Residue swaps in a minibinder against a Chloroflexota histidine kinase

The target was a response regulator receiver sensor signal transduction histidine kinase from Chloroflexota, possibly just one domain of it.

Target sequence: MRIVYVEDNLANVALIERICQMNDDQLATYNDAETALAGIHPGESDLILMDLHLGNRSMDGLQLTRLLRQKGIGEPIVAITAYDTMGFGDQYAAAGCDVYVRKPVSIRSMLNLINQYR

Starting binder sequence: MSLEKKLLLILAKIVLKYRRKYGKSKKGKEILRKRLKKKADDFISEHFGSSSSGSSDSSLYDSLKNVFEDSLDEFEDYDDETIEFLVKRV

Folding the sequences together gives this model.
């Protein structure tokens, strides 16, 4: 499966890298929104994992998601967030996220999440 | 393997060892943070000795420091199984 992961924390990236290595998945990672926007193209992935908090950057993951959808990205986008999502649920769907998941995400939860899209 | 990933794995192994020894108590977390900081400082110092004349040495130093700071928060949230998975396979 071809997975895109937008995440700036190396520990979180390393975890997904190991999962993809174990399952022979292809992985592309981006550590900021600008490079992700430039590098993600329609039809080149099967699943996009989106960390909504990309540090102190000019563009957050919700805005990146909106721009990707405007660019014609139709692939599933799973938002991953540390925030309590009460009161933001409509913002995730309005931006174009298909699902959201609250951090922390254990290895078991991440495996289950990814396997849902196989 | 990059120096950033080497540092990450070294820190993860220390987290696992010290949580098994001291648990997740407040005192145990303080001992762990002190040990992680010392190890990160030693690792960074080892790679930036008197001849840190590389064109990107300031960028590499900042990158390694960021790995340490970012990893502290994430490792405290990860359970032991997740850390074991991270370090189990080379």
């Amino acid at each position: 499966m071809r997975i895109v992961y937008v995440e700036d924390n190396l520990a979180n990236v390393a975890l997904i890298e190991r999962i993809c290595q174990m399952n022979d998945d292809q992985l592309a990672t981006y550590n900021d929104a600008e490079t992700a926007l430039a590098g993600i193209h329609p039809g080149e992935s099967d699943l996009i994992l989106m960390d909504l908090h990309l540090g102190n950057r000019s563009m957050d993951g919700l805005q990146l998601t909106r721009l990707l959808r405007q660019k014609g990205i139709g692939e599933p986008i799973v938002a991953i967030t540390a925030y309590d999502t009460m009161g933001f649920g409509d913002q995730y769907a309005a931006a174009g996220c298909d699902v959201y998941v609250r951090k922390p995400v254990s290895i078991r939860s991440m495996l289950n999440l990814i396997n849902q899209y196989r | 393997m990059s120096l950033e990933k080497k540092l990450l794995l070294i820190l993860a192994k220390i987290v696992l060892k010290y949580r098994r020894k001291y648990g997740k108590s407040k005192k145990g977390k303080e001992i762990l943070r002190k040990r992680l900081k010392k190890k990160a400082d030693d690792f960074i110092s080892e790679h930036f000795g008197s001849s840190s004349s590389g064109s990107s040495d300031s960028s590499l130093y900042d990158s390694l420091k960021n790995v340490f700071e970012d990893s502290l928060d994430e490792f405290e949230d990860y359970d032991d199984e997740t850390i074991e998975f991270l370090v189990k396979r080379v």

All structures and binding effects described here were predicted from computer-generated interfaces, not measured.

Round 1 made the swaps D79->N + T82->F in the binder. D79, in a loop, grazed target S106, while T82, on helix 4, lay against target L15 and I107 and hydrogen-bonded to the I107 backbone. The affinity prediction was a decline from the parent sequence, meaning the best design so far, and the swaps were dropped. The variant could not be placed on the target with confidence. Phenylalanine lacks threonine's hydroxyl and needs more room, which may explain the loss, although the two swaps were not separated.

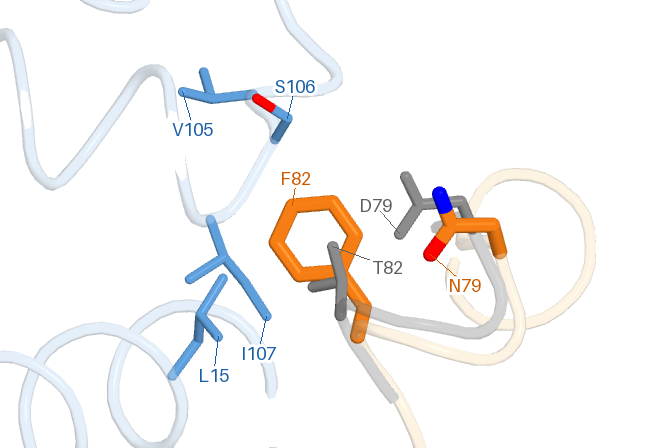
Binder swaps T82->F + D79->N near target L15, S106 and I107, with old side chains in gray, new ones in orange and target residues in blue. These views use one predicted model apiece and draw its polar contacts as dashes; the description keeps to bonds found in a majority of the models.

Round 2 tried L8->F + F85->I + L86->V + K88->Q. L8, on helix 1, touched target L10 and A11. On helix 4, F85 nestled among target L15, R18, I19, M22 and I107, L86 met target A14, and K88 brushed target R18. Predicted binding went down against the parent sequence, and no reliable pose emerged. Shrinking F85 and L86 plausibly left a largely nonpolar surface poorly covered, though the other swaps may have contributed.

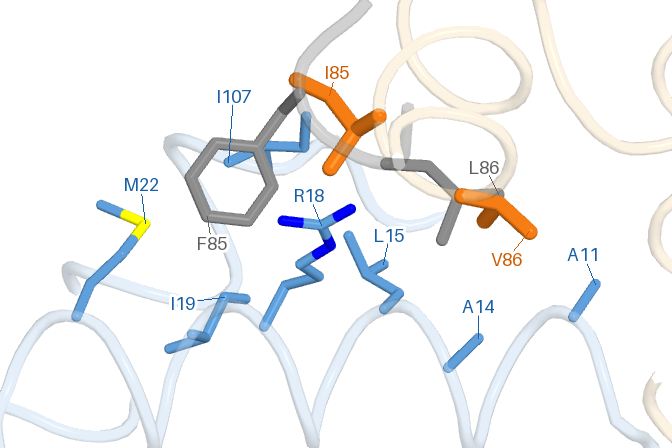
Binder swaps F85->I + L86->V beside target A14, L15, R18, I19, M22 and I107.

Round 3 combined K5->G + D79->E + T82->D + L86->I. K5, on helix 1, formed a salt bridge with target E17, and the other three sat by target S106, L15, I107 and A14. When evaluated, the set hurt predicted binding. The modelled complex was uncertain, but glycine cannot make the salt bridge, and aspartate at binder position 82 would probably press a charge against hydrophobic side chains.

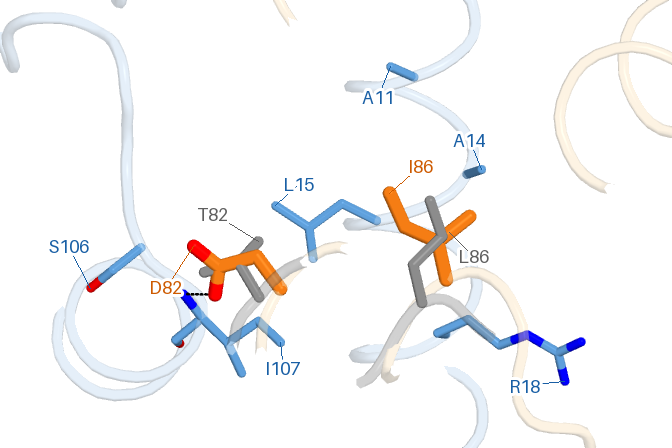
Binder swaps T82->D + L86->I with target A14, L15 and I107.

Round 4 tested D79->E alone, at the loop position that grazed target S106. Judged against the parent sequence, the variant's predicted hold was neither firmer nor looser, and it was not kept. Glutamate also only grazed S106. Binder E81 and T82 lost, respectively, a packing contact and a hydrogen bond with target I107, apparently at little cost in this setting.

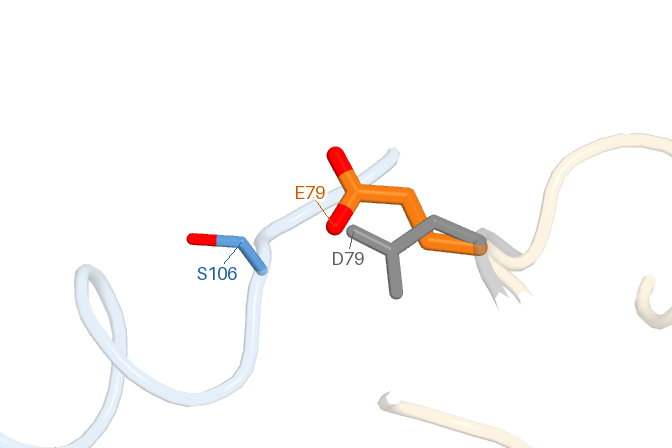
Binder swap D79->E next to target S106.

Round 5 introduced L8->A + E74->I + E81->K + L86->K. The leucines covered target L10, A11 and A14, and E74, on helix 3, rested on target N9 and N12. E81, on helix 4, touched target I107 and formed a salt bridge with target R108. Computed affinity showed a decline from the parent sequence, with no trustworthy pose. Lysine at binder position 81 would face a like charge, and two hydrophobic contacts were at risk, so the result says little about E74->I itself.

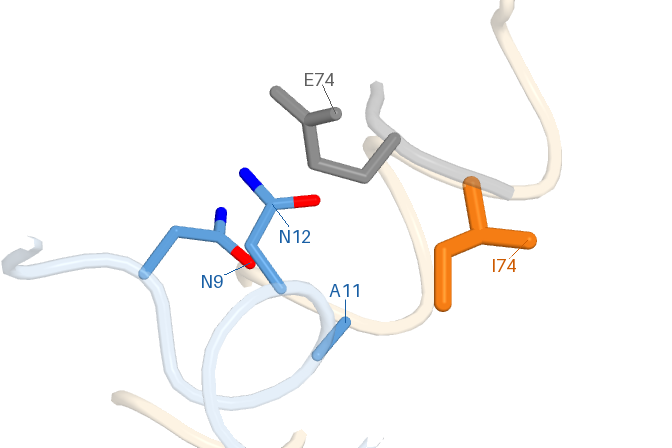
Binder swap E74->I, laid onto the earlier design's pose, near target N9, A11 and N12.

Round 6 made the single swap E74->V, replacing the glutamate that rested on target N9 and N12. Predicted binding went up, and the variant became the parent sequence. Valine made only glancing contact with target A11, so new packing hardly explains the gain. One possibility is that the glutamate had been partly shielded from water without an opposite charge to compensate, a cost that a small neutral side chain avoids.

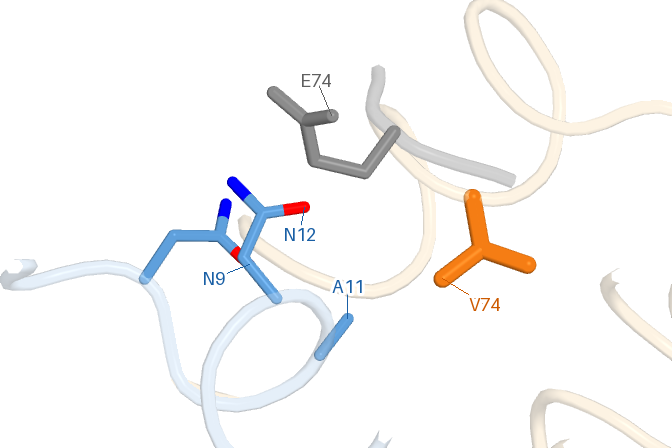
Binder swap E74->V near target N9, A11 and N12.

Round 7 paired D70->V + E81->Q. D70, on helix 3, lay against target N9 and hydrogen-bonded to the backbone of target L10, while E81 bridged to target R108. The pair was calculated to hurt binding severely, and the binder had no dependable placement. Valine's side chain cannot accept a hydrogen bond and glutamine cannot form a salt bridge, so two polar anchors were probably lost together.

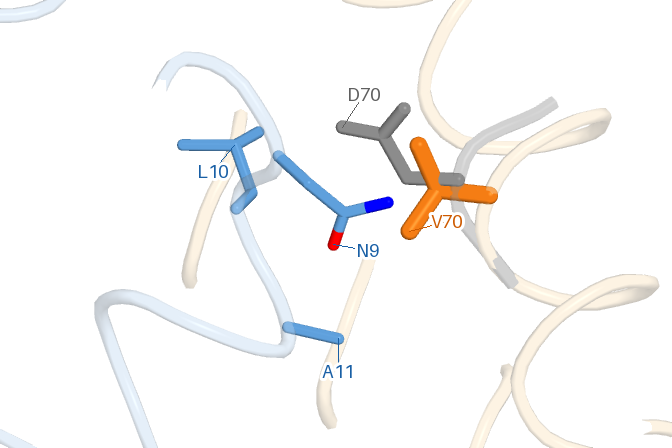
Binder swap D70->V beside target N9, L10 and A11.

Round 8 brought I10->M + R35->E + S71->A + Y78->W. The first three, on helices 1, 2 and 3, had no consistent contact with the target. Y78, in a loop, touched target A11 and hydrogen-bonded to target N12 and to the backbone of both residues. The modelled hold was firmer than that of the parent sequence, and all four swaps were carried forward. Tryptophan gave up the hydrogen bonds but spread across target A11, N12 and L15, while binder L8 lost touch with target L10. The broader ring is the likeliest source of the gain, since the other three still made no steady contact, but it was never tested alone.

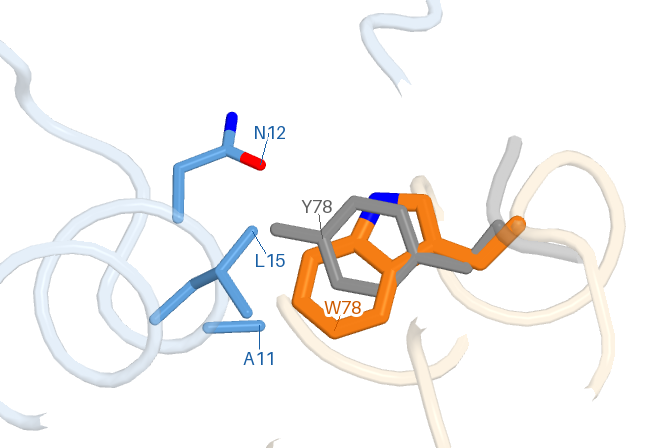
Binder swap Y78->W with target A11, N12 and L15.

Round 9 tried L8->I + V74->L + D77->Y + R89->H. L8 touched target A11, V74 skimmed target N9, A11 and N12, and D77, on helix 3, leaned on target P104. R89, in the terminal loop, lay against the like-charged target R18. The affinity prediction was a steep decline from the parent sequence. Binder I8 and E4 reached target L10, L74 settled on target A11 and N12, and H89 stayed on target R18. However, Y77 scarcely met target P104, W78 left target N12, and D70 lost its packing on target N9 and its bond to the target L10 backbone. The new contacts may have come at the price of displacing more valuable ones.

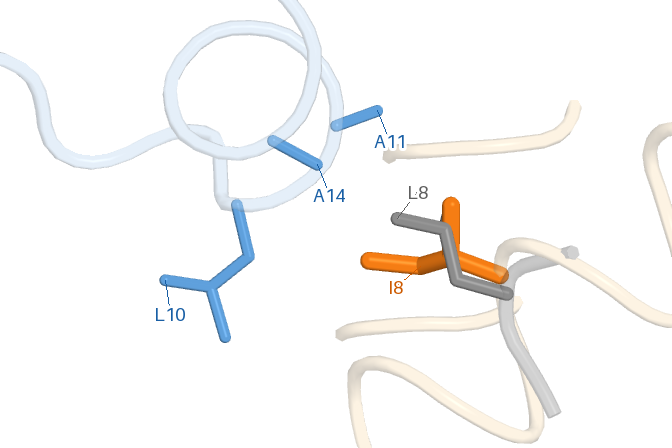
Binder swap L8->I near target L10, A11 and A14.

Round 10 isolated L8->Y, where the leucine rested on target A11. Predicted binding went far down against the parent sequence, and no convincing complex formed. A large, rigid ring with a polar tip probably fits poorly so close to the target helix. Phenylalanine, alanine and isoleucine here had also appeared only in losing variants, though always with other swaps.

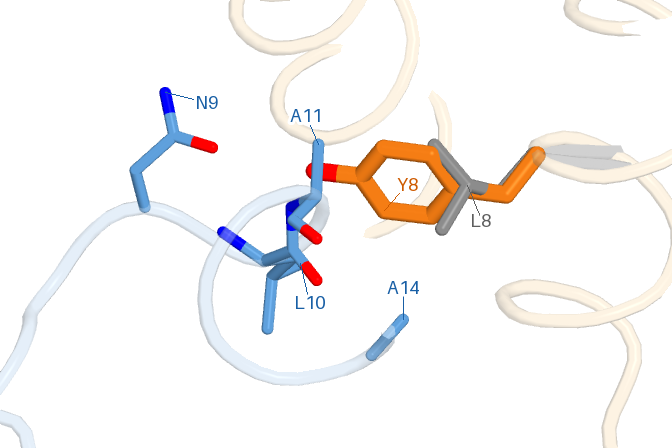
Binder swap L8->Y, laid onto the earlier design's pose, near target N9, L10, A11 and A14.

Round 11 combined V67->I + D77->P + L86->Y + R89->I. V67, on helix 3, brushed target L10, and D77 and R89 met target P104 and R18. L86 touched target A14 and had a backbone hydrogen bond with target R18. On evaluation, the set badly hurt predicted binding. I67, P77 and I89 kept the same partners, Y86 covered target A11, A14 and L15, and binder L8 regained target L10. Yet binder D70 lost its packing and hydrogen bonds at target N9 and L10. The bulky tyrosine or the helix-disrupting proline may have shifted helix 3.

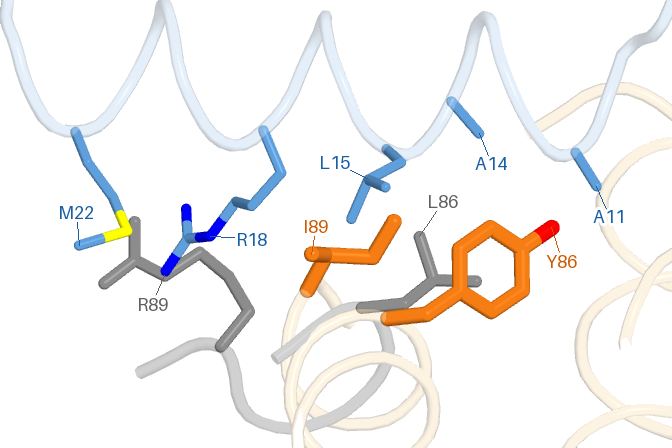
Binder swaps L86->Y + R89->I with target A11, A14, L15, R18 and M22.

Round 12 made the swap L9->W at a helix 1 position with no lasting target contact. Computed affinity showed no real departure from the parent sequence, so leucine stayed. Tryptophan found no steady partner either, which probably explains why a large ring was tolerated here but not at neighboring binder position 8.

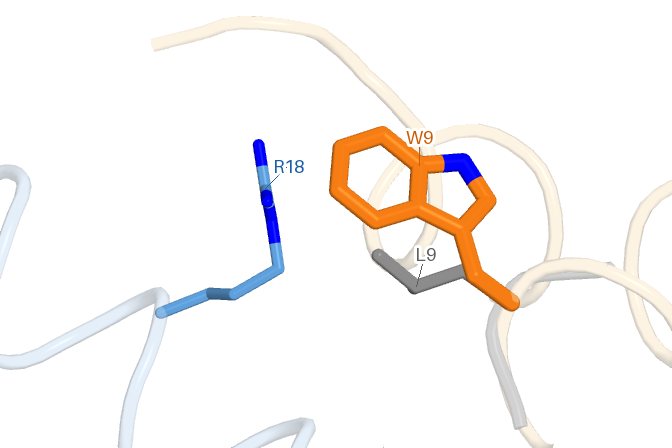
Binder swap L9->W, with target R18 drawn.

Round 13 tested V67->I + D73->S + L86->E + R89->Y. On helix 3, V67 and D73 lightly touched target L10 and N9, while L86 and R89 sat against target A14 and R18. Predicted binding fell sharply against the parent sequence, and the pose was unresolved. Placing a carboxylate against the methyl group of target A14 is a plausible cause, though it cannot be separated from the other swaps.

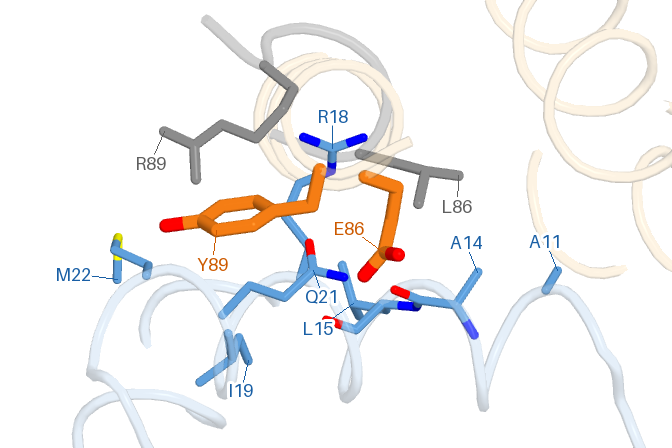
Binder swaps L86->E + R89->Y, laid onto the earlier design's pose, near target A14, L15, R18 and M22.

Round 14 paired D80->N + V90->Q, on helix 4 and at the chain's end, where neither residue had steady target contact. The pair was computed to help binding, and both swaps entered the parent sequence. N80 remained without a partner, and Q90 just reached target R18. These contacts do not explain the gain, although a polar residue may suit an exposed terminus better than valine does.

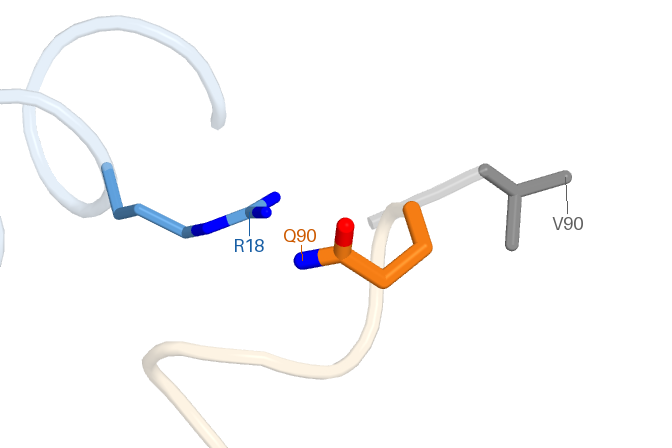
Binder swap V90->Q near target R18, with the old binder laid onto the new pose.

Round 15 tried Y61->R, at a helix 3 position away from the target. Judged against the parent sequence, the expected hold was neither firmer nor looser, and tyrosine was retained. Arginine likewise made no regular contact, so the added charge was presumably too distant to matter.

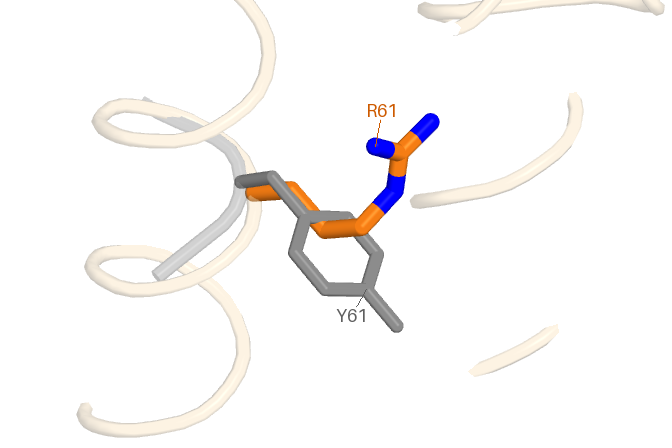
Binder swap Y61->R, with no target residue close enough to be drawn.

Round 16 introduced E81->R + L86->A. E81 touched target I107 and paired with target R108, and L86 covered target A14. The affinity prediction was a large decline from the parent sequence, and the binder could not be positioned reliably. Arginine would turn an attraction into a repulsion, and alanine would probably leave a gap over target A14. Either or both could be responsible.

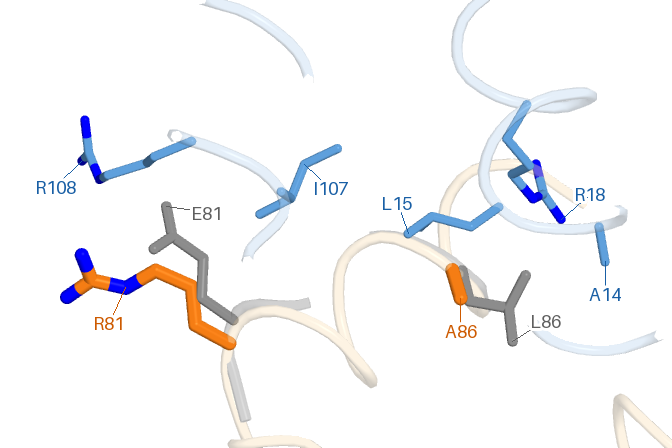
Binder swaps L86->A + E81->R, laid onto the earlier design's pose, near target A14, I107 and R108.

Round 17 made the swaps V74->L + E81->Q. V74 skimmed target N9, A11 and N12, and E81 held its salt bridge to target R108. Modelled binding went far down against the parent sequence. Q81 still touched target I107 but lost the bridge, and L74 only grazed target A11. Binder D70 also lost its backbone hydrogen bond with target N9, and binder F75 came away from target A11. The missing charge is a strong suspect, but leucine at binder position 74 had now twice accompanied a disturbance of D70 and may share the blame.

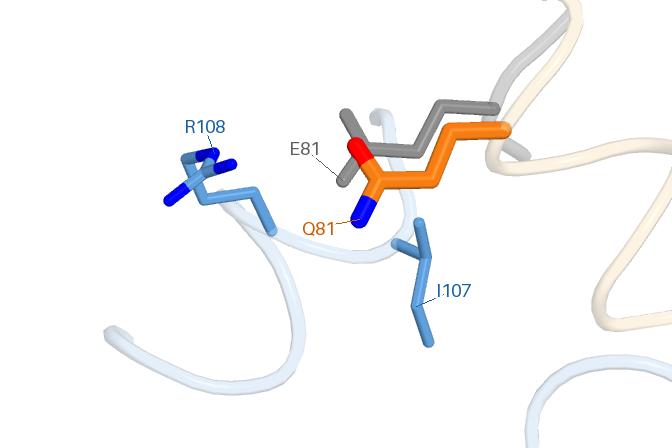
Binder swap E81->Q beside target I107 and R108.

Round 18 combined S52->K + F75->L. S52 lay in a loop with no stable target contact, and F75, on helix 3, touched target A11. In the calculation, the pair neither helped nor hurt binding, and it was not adopted. Neither new residue engaged the target consistently. The F75 contact thus seemed dispensable, perhaps because binder L8 and W78 also covered target A11.

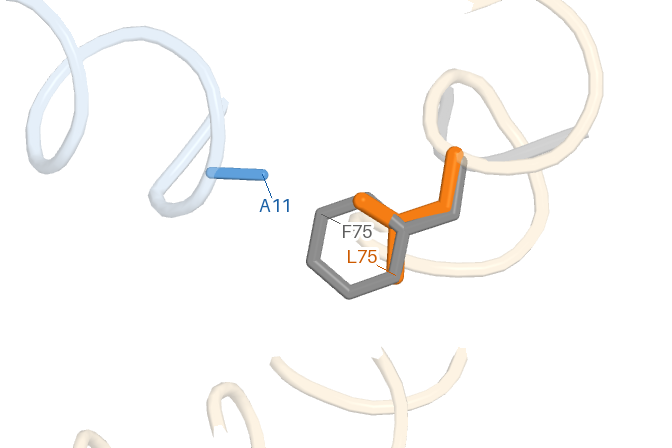
Binder swap F75->L near target A11.

Round 19 applied D79->E to the current parent sequence, in which the aspartate still grazed target S106. The variant's predicted hold was looser, and the swap was discarded. Glutamate made no steady contact, and binder D77 lost its contact with target P104. The same swap had been neutral in round 4, so the intervening changes, which included the flanking W78 and N80, may have made this loop less accommodating.

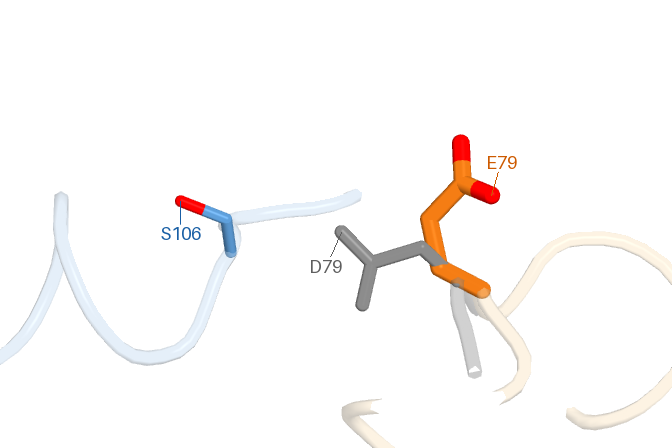
Binder swap D79->E beside target S106.

The best design overall came from round 14 and carried I10->M + R35->E + S71->A + E74->V + Y78->W + D80->N + V90->Q. It was predicted to bind far better than the starting design, and its interface was modelled with confidence.

Final binder sequence: MSLEKKLLLMLAKIVLKYRRKYGKSKKGKEILRKELKKKADDFISEHFGSSSSGSSDSSLYDSLKNVFEDALDVFEDWDNETIEFLVKRQ

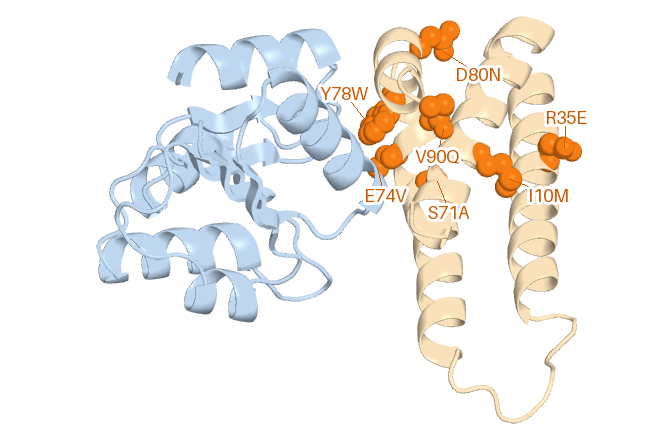
The whole final complex, with the target in pale blue, the binder in pale orange and side chains that differ from the start as orange spheres.

For this target, the predictions favor a closely fitted hydrophobic center with polar anchors around it. In the center, the binder's aromatic F85 lay among target L15, R18, I19, M22 and I107, and its W78 spanned target A11, N12 and L15. Leucines at binder positions 8 and 86 covered the small target residues A11 and A14, and binder T82 combined compact packing with a hydrogen bond to the target I107 backbone. Around these, binder D70 hydrogen-bonded to target N9 and L10, binder D77 rested on target P104, and binder K5 and E81 supplied opposite charges for target E17 and R108. Most of these positions were changed only in combination, so their individual importance is inferred. Single swaps did support valine over glutamate at binder position 74, leucine over tyrosine at 8 and, in the final design, aspartate over glutamate at 79.

The predictions argue against neutralizing or reversing the charge of binder E81, putting charges at binder positions 82 or 86, shrinking F85, or adding aromatic bulk at 8, 82 or 86. Swaps at binder positions 9, 52, 61 and 75 made little predicted difference. Variants that gained hydrophobic contacts while loosening D70 fared much worse, so the predictions favor extra packing only where the polar anchors stay in place.